Target, a YcfA family protein: MPKLPAIEGDEFVKFLQKIGFEIIRTKGSHVRLKSKDGKYTTVPVHKNKILPKGLLRKIIREDLQIELNEFLRLYSDFKKGKK

Starting antibody Fv (chains H: and L:, each numbered sequentially; target residues carry no prefix): VH: QVQLVQSGAEVKKPGSSVKVSCKASGGSIGKSPVSWVRQAPGQGLEWMGWIDLLRGKINYAQKFQGRVIITADESSNTAYMELNSLKSEDTAVYYCAKSYTSIYKLSGGLYNFYIGIWGQGTMVTVSS VL: DIVLTQTPLSLPVSLGDQASISCRSSQSLLLSDGDNSLHWYLQKPGQSPKLLIYKGSYRASGVPDRFSGSGSGTDFTLKISRVEAEDLGVYFCSQVSSAGLITFGAGTKLELK

Folding the sequences together gives this model.
Amino acid sequence: MPKLPAIEGDEFVKFLQKIGFEIIRTKGSHVRLKSKDGKYTTVPVHKNKILPKGLLRKIIREDLQIELNEFLRLYSDFKKGKK
Amino acid sequence: QVQLVQSGAEVKKPGSSVKVSCKASGGSIGKSPVSWVRQAPGQGLEWMGWIDLLRGKINYAQKFQGRVIITADESSNTAYMELNSLKSEDTAVYYCAKSYTSIYKLSGGLYNFYIGIWGQGTMVTVSS
Amino acid sequence: DIVLTQTPLSLPVSLGDQASISCRSSQSLLLSDGDNSLHWYLQKPGQSPKLLIYKGSYRASGVPDRFSGSGSGTDFTLKISRVEAEDLGVYFCSQVSSAGLITFGAGTKLELK
């Protein structure tokens, strides 16, 4: 099973925006995002905190509905693009 | 991990109907398209249709239009396939299968998915 | 209707051989994002099919790197660099059309000589 990278919540929000999600609500530390095809996810954003790996796996599996290697490929491209 | 568990084997007479269930665990049945695919003994894979609860769409293969009904119930996390007017040629293993989707920038995005996870299959035997 | 033609239908091998399976589509499967809507599945004896390669060339999680997919448009190839006993079974290519219709190739049976 491929290992997930360590990702801070704010970086993960930027990644989601790059792949087509929009922020629709922020309440406290929680950022809620929606894709054009109607997918939703919520990301806790705490300064300098890494997302728990279990939460990240759940978001990929349940909220994004994408293959795990697909996530890793998209995230690697995002990191290389650095914008 | 998402798992799909199907109802048990069935023996049916010609002219009757069968309804096969497919229960998801470890993930929601309604978050990506769920297909039904059958395989006659010694034969290849034949797609019958899919349901996409997220977009509220159902799509049937032309061969099965009018005979197949695909439904899903989010409260029980279960998809169903009903095949009517059974013939001996309908003897097959029936699979449910849940898709992975593509969320990256494809315009129209609606049909950018592929089958990812398969149930264990349900043998349906149609004999006199 | 998009027709997928697999060759060969039967591929006898010895363990350790390289294997190559072809899938030809009656229409281009190239998408606007540069990926192809062509996927490969392995059905081992007595089992359900399992995803092997998606979008033409990407390995699904848990798939060994001896499997590679290549090709674009209408011609696609699945290669196994060194066949192991666990690789035996039937390989299917599959596509999803822009209208959401799914078809499969007839399958290629990888079997011992």

All structures and binding outcomes here are predicted, not measured.

Candidate 1 pairs H:K98L and H:Y104F in CDR-H3. H:Lys98 hydrogen-bonds to Gln65, and H:Tyr104 rests against Ile19 and Leu74. When both mutations are introduced, predicted binding improves, making this the working design. H:Leu98 loses the bond, while H:Phe104 settles among Ile19, Phe21, Ser35, Lys39, Leu64 and Ile66. This largely nonpolar pocket probably suits a ring with no hydroxyl to bury.

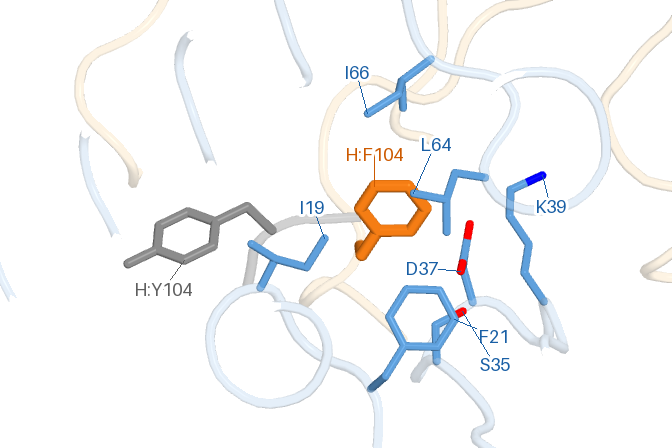
H:Y104F near Ile19, Phe21 and Ile66, with the old side chain gray, the new orange and target residues blue. Each close-up shows one of several predicted models, with close polar atoms joined by dashes; the text goes by what most predictions agree on, which may be fewer bonds.

Candidate 2 makes H:G109S, L:S57K and L:V96I, at CDR positions without stable target contacts. As long as all three are included, the binder is expected to outbind the working design, and they carry forward. The new residues also make no lasting contact. Elsewhere, H:Asn112 gains a hydrogen bond to Asp37 and bonds to Lys39 disappear, leaving the improvement without a clear explanation.

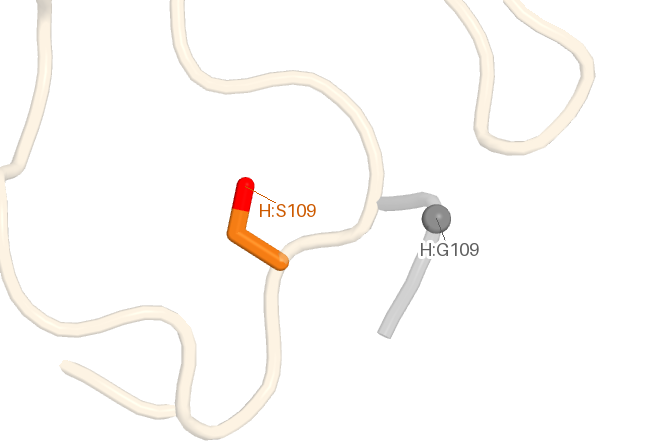
H:G109S, with no target residue near enough to draw.

Candidate 3 combines H:L54I, against Gly38 in CDR-H2, with H:Y100F, against Ile66 and Glu67 in CDR-H3. If these are built in, the modelled target finds an essentially unchanged partner, so the working design stays. Both positions keep their contacts, suggesting that the tyrosine hydroxyl is dispensable.

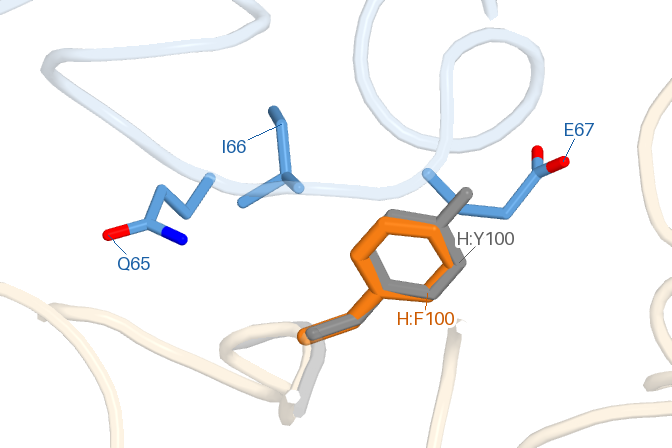
H:Y100F beside Gln65, Ile66 and Glu67.

Candidate 4 joins H:Y100F, over Ile66 and Glu67, with L:Y58D in CDR-L2, where the tyrosine leans on and hydrogen-bonds to Arg73. What the pair does is sharply reduce predicted binding. No reliable complex emerges. Since H:Y100F is tolerated in candidate 3, losing L:Tyr58 is the likelier cause, although aspartate complements arginine's charge.

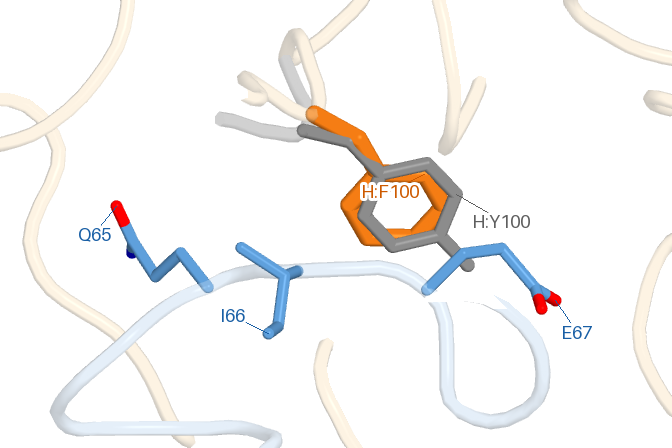
H:Y100F with Gln65, Ile66 and Glu67.

Candidate 5 carries H:T101S, H:N112H and L:G56A. H:Thr101 touches Lys39 and hydrogen-bonds to the Leu64 and Gln65 backbone, H:Asn112 bonds to Asp37, and L:Gly56 has no regular partner. When these enter the working design, computed binding declines. Serine bonds to Lys39 but drops the side-chain bond to Gln65, histidine loses Asp37, and light-chain bonds to Arg73 lapse. Any of these losses could contribute.

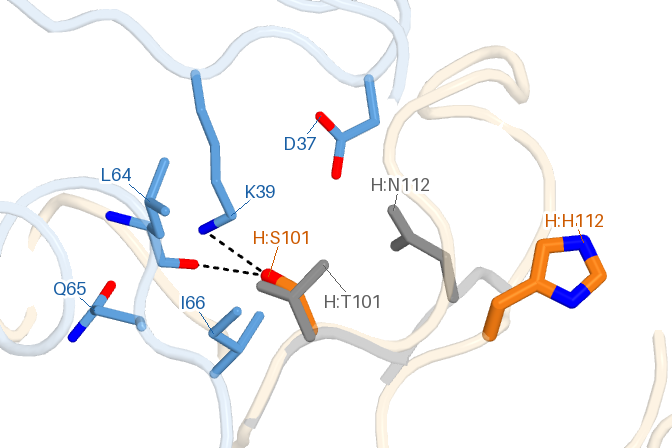
H:T101S and H:N112H near Asp37, Lys39 and Gln65.

Candidate 6 applies H:T101N to that backbone-binding threonine and H:F104Y to the pocket phenylalanine. With both included, the binder is predicted to fall far short of the working design. Asparagine lacks the side-chain bond to Gln65, and tyrosine leaves the pocket for Leu74, consistent with its hydroxyl being unwelcome inside.

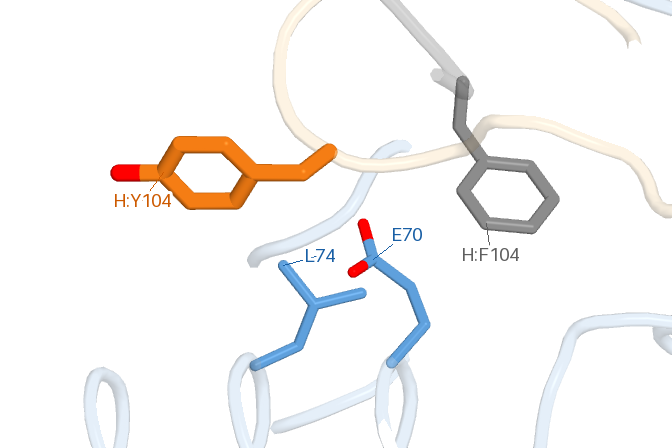
H:F104Y with Glu70 and Leu74.

Candidate 7 makes H:L54V and H:L106F; the first leucine touches Gly38, the second Lys36 and Asp37. If both are engineered in, the target is expected to hold the binder about as tightly, and neither is kept. Valine still reaches Gly38 and phenylalanine Asp37, suggesting that this target loop accepts varied nonpolar shapes.

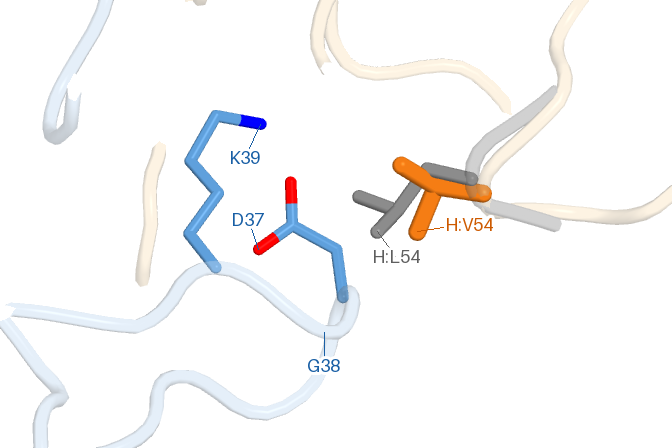
H:L54V beside Asp37, Gly38 and Lys39.

Candidate 8 combines the reversion H:L98K with L:L31N in CDR-L1. Neither leucine steadily contacts the target. What these do is boost predicted binding, and this becomes the working design. H:Lys98 again bonds to Gln65 and H:Ser28 to Glu62, while H:Lys31 gives up a salt bridge to Asp63. L:Asn31 has no stable contact, so the restored polar network is a plausible, though not isolated, cause.

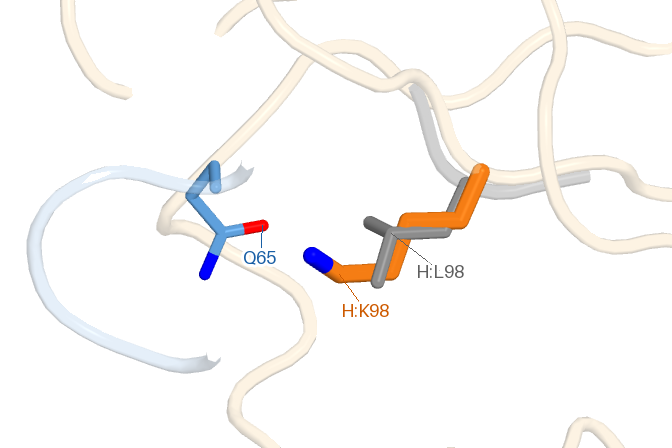
H:L98K beside Gln65.

Candidate 9 introduces H:Y100S and L:S61T. The tyrosine covers Ile66 and Glu67, and the serine hydrogen-bonds to Glu67 and Asn69. When both are replaced, modelled binding drops steeply. H:Ser100 bonds to Glu67, but L:Thr61 trades its bonds for contact with Pro2, and H:Phe104 loses part of its pocket. Removing a ring and adding a methyl may shift the whole fit.

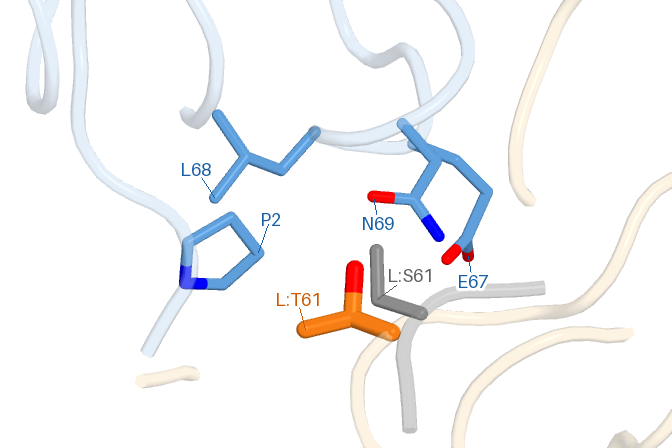
L:S61T near Pro2, Glu67 and Asn69.

Candidate 10 makes H:L54V, H:T101G and H:L106S. Both leucines now only graze the loop around Asp37, while the threonine bonds to Lys39, Leu64 and Gln65. As long as these are present, the binder is predicted to trail the working design badly. Glycine retains only the backbone bond to Gln65, and H:Asn112 loses its Asp37 bond. The missing threonine side chain is the leading suspect.

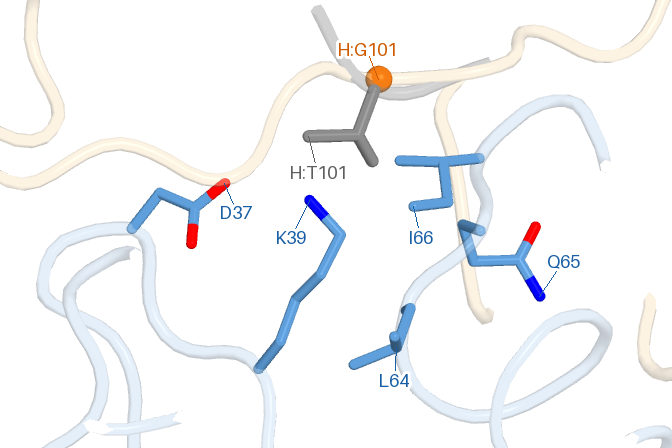
H:T101G near Lys39, Leu64 and Gln65.

Candidate 11 pairs H:K31S, where the CDR-H1 lysine lies against Gln65, with H:L54I at the edge of the Asp37 loop. If these are built in, the modelled target finds a much looser partner. Serine gains hydrogen bonds to Gln65 and Lys39, and isoleucine touches Gly38, so contacts do not explain the drop. Earlier tolerance of H:L54I points toward the lysine, perhaps its charge near Glu62 and Asp63.

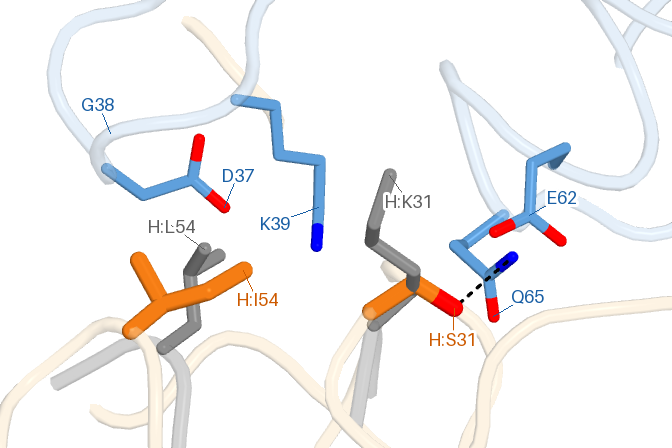
H:K31S and H:L54I with Gly38, Lys39, Glu62 and Gln65.

Candidate 12 brings H:S32V and H:Y100N, replacing a serine bonded to Gln65 and the ring over Ile66 and Glu67. Their joint effect is to cut predicted binding severely. The complex cannot be placed with confidence, so the lost hydroxyl and the lost ring both remain possible causes.

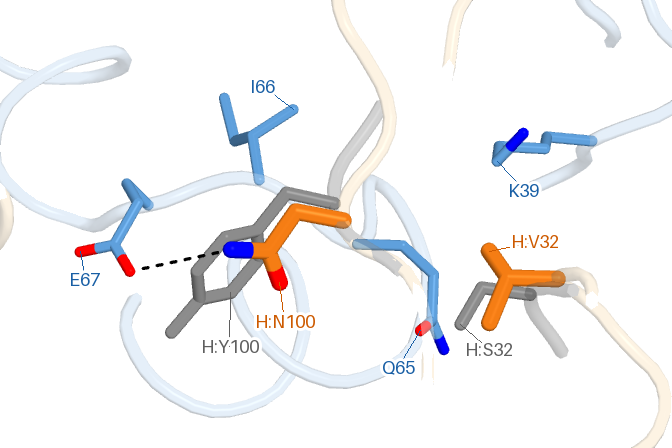
H:Y100N and H:S32V with Gln65, Ile66 and Glu67.

Candidate 13 contains H:K31F, H:T101Y and L:K55N. H:Lys31 touches Gln65, H:Thr101 grips the neighboring backbone, and L:Lys55 forms a salt bridge with Glu70. When all three are introduced, computed binding declines sharply. Both new rings contact Gln65, but the threonine's side-chain bonds and the salt bridge vanish. Bulk seems a poor substitute for these polar interactions.

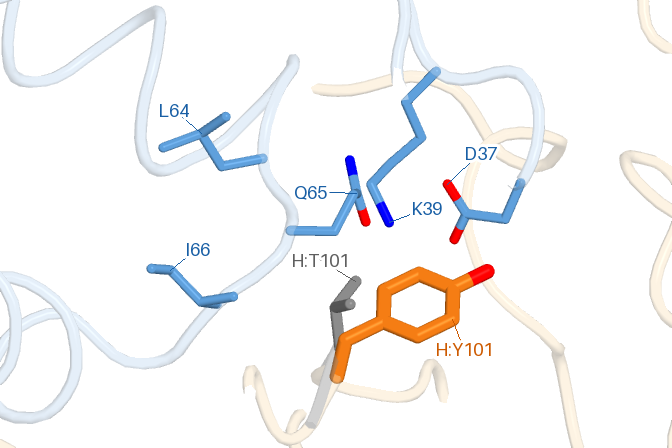
H:T101Y near Lys39, Leu64 and Gln65.

Candidate 14 places H:G26D and H:S28L in CDR-H1, where the glycine backbone bonds to Arg61 and the serine to Glu62. With these included, the binder is expected to underperform the working design. Aspartate only brushes Arg61, and leucine meets Glu62 without hydrogen bonding, which probably loosens this edge.

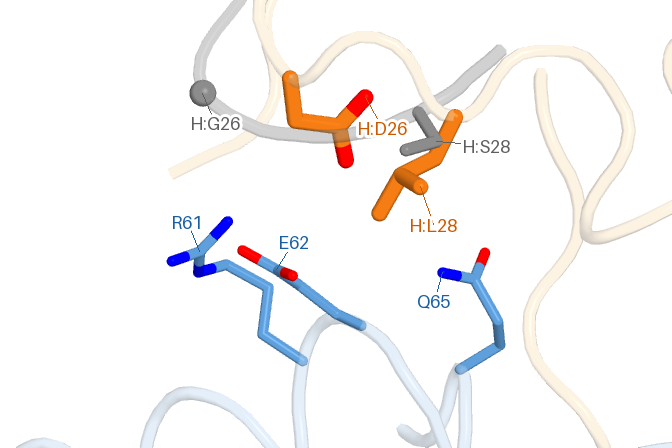
H:S28L and H:G26D with Arg61, Glu62 and Gln65.

Candidate 15 makes H:Y100W, over Ile66 and Glu67, and H:L106V, where leucine skims Lys36 and Asp37. If both are engineered in, the target is predicted to find a looser partner. Valine still skims the loop and tryptophan also reaches Gln65, but H:Ser28 loses its Glu62 bonds. The larger ring may disturb CDR-H1.

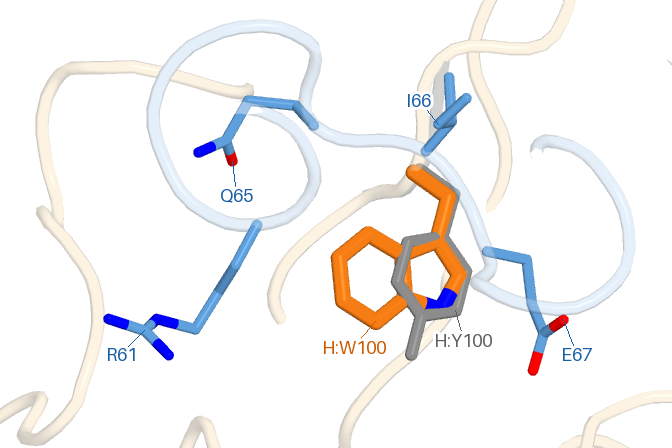
H:Y100W near Arg61, Gln65, Ile66 and Glu67.

Candidate 16 changes the pocket residue with H:F104I and an Asp37 partner with H:N112G. What this does is reduce modelled binding. Isoleucine hardly reaches Ile19 and Gly20, and glycine loses Asp37. Hydrophobicity alone appears insufficient to fill the pocket, though either mutation could be responsible.

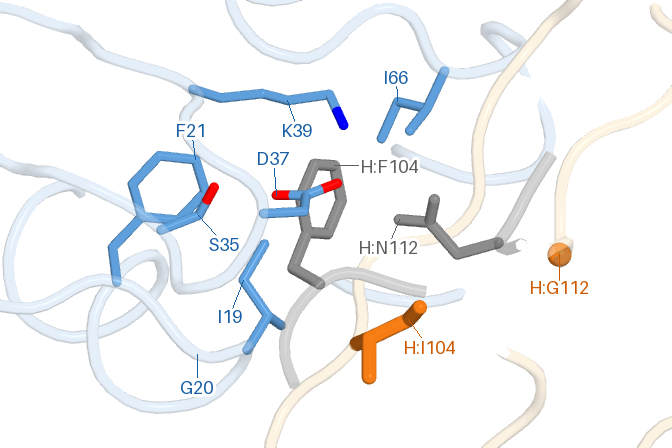
H:F104I and H:N112G with Ile19, Phe21 and Asp37.

Candidate 17 combines H:S32T, at a serine bonded to Gln65, with H:I103M, at an isoleucine just brushing Asp37. When they are introduced, predicted binding holds about steady, and the working design stays. Threonine keeps the Gln65 bond, presumably through its hydroxyl, and methionine remains peripheral.

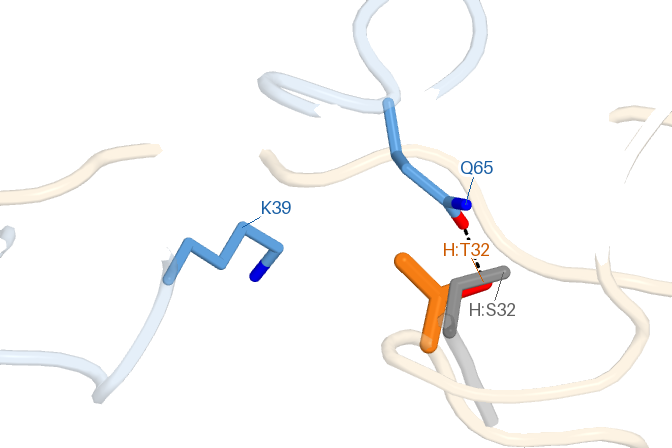
H:S32T beside Lys39 and Gln65.

Candidate 18 makes H:L54T and L:Y54L. The leucine grazes the Asp37 loop; the framework tyrosine lies against Glu67 and Glu70 and hydrogen-bonds to the latter. With both included, the binder is expected to track the working design closely, and neither is adopted. H:Thr54 has no stable contact, while L:Leu54 preserves the packing without the bonds, suggesting those bonds add little.

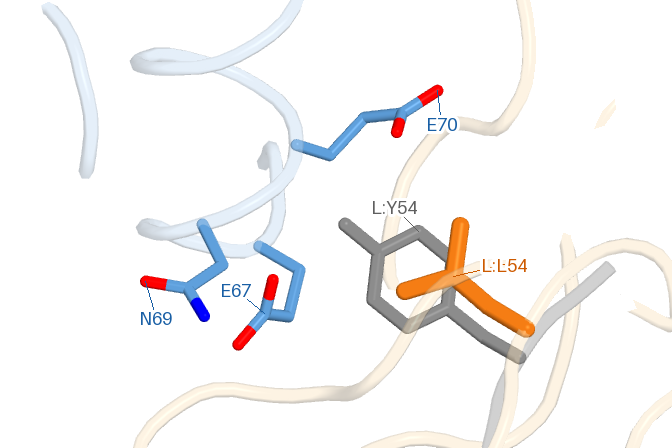
L:Y54L near Glu67, Asn69 and Glu70.

The best design is candidate 8, predicted to bind far better than the start. It carries H:Y104F, H:G109S, L:L31N, L:S57K and L:V96I: VH: QVQLVQSGAEVKKPGSSVKVSCKASGGSIGKSPVSWVRQAPGQGLEWMGWIDLLRGKINYAQKFQGRVIITADESSNTAYMELNSLKSEDTAVYYCAKSYTSIFKLSGSLYNFYIGIWGQGTMVTVSS VL: DIVLTQTPLSLPVSLGDQASISCRSSQSLLNSDGDNSLHWYLQKPGQSPKLLIYKGKYRASGVPDRFSGSGSGTDFTLKISRVEAEDLGVYFCSQISSAGLITFGAGTKLELK

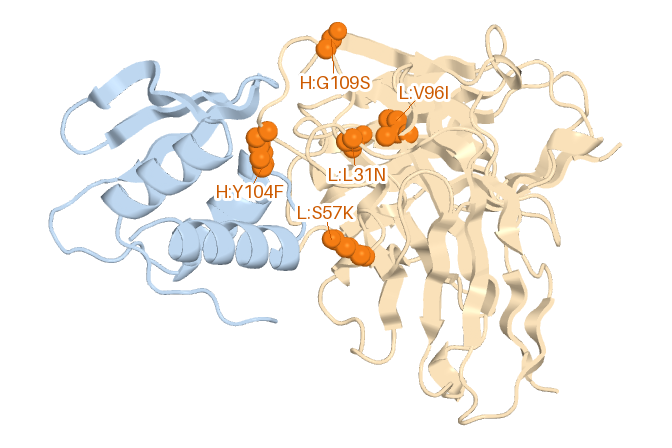
The final complex, with the target pale blue, the binder pale orange and side chains differing from the start as orange spheres.

For this target, the predictions favor H:Phe104 in the pocket lined by Ile19, Phe21, Leu64 and Ile66, with H:Thr101 bonded to the adjacent backbone and a tyrosine or phenylalanine at H:100. Around that core, they favor H:Lys31, H:Lys98 and a small hydroxyl residue at H:32 surrounding Gln65, plus H:Gly26, H:Ser28 and H:Asn112 bonding to Arg61, Glu62 and Asp37, respectively. The preferred light chain keeps L:Tyr58 on Arg73, L:Lys55 on Glu70 and L:Ser61 on Glu67 and Asn69. Positions H:54, H:103, H:106 and L:54 appear more forgiving.

The predictions disfavor tyrosine or isoleucine in the pocket, replacing H:Thr101, shrinking or enlarging the H:100 ring, and removing the surrounding polar partners. Because every candidate combines mutations, these single-position preferences remain inferences.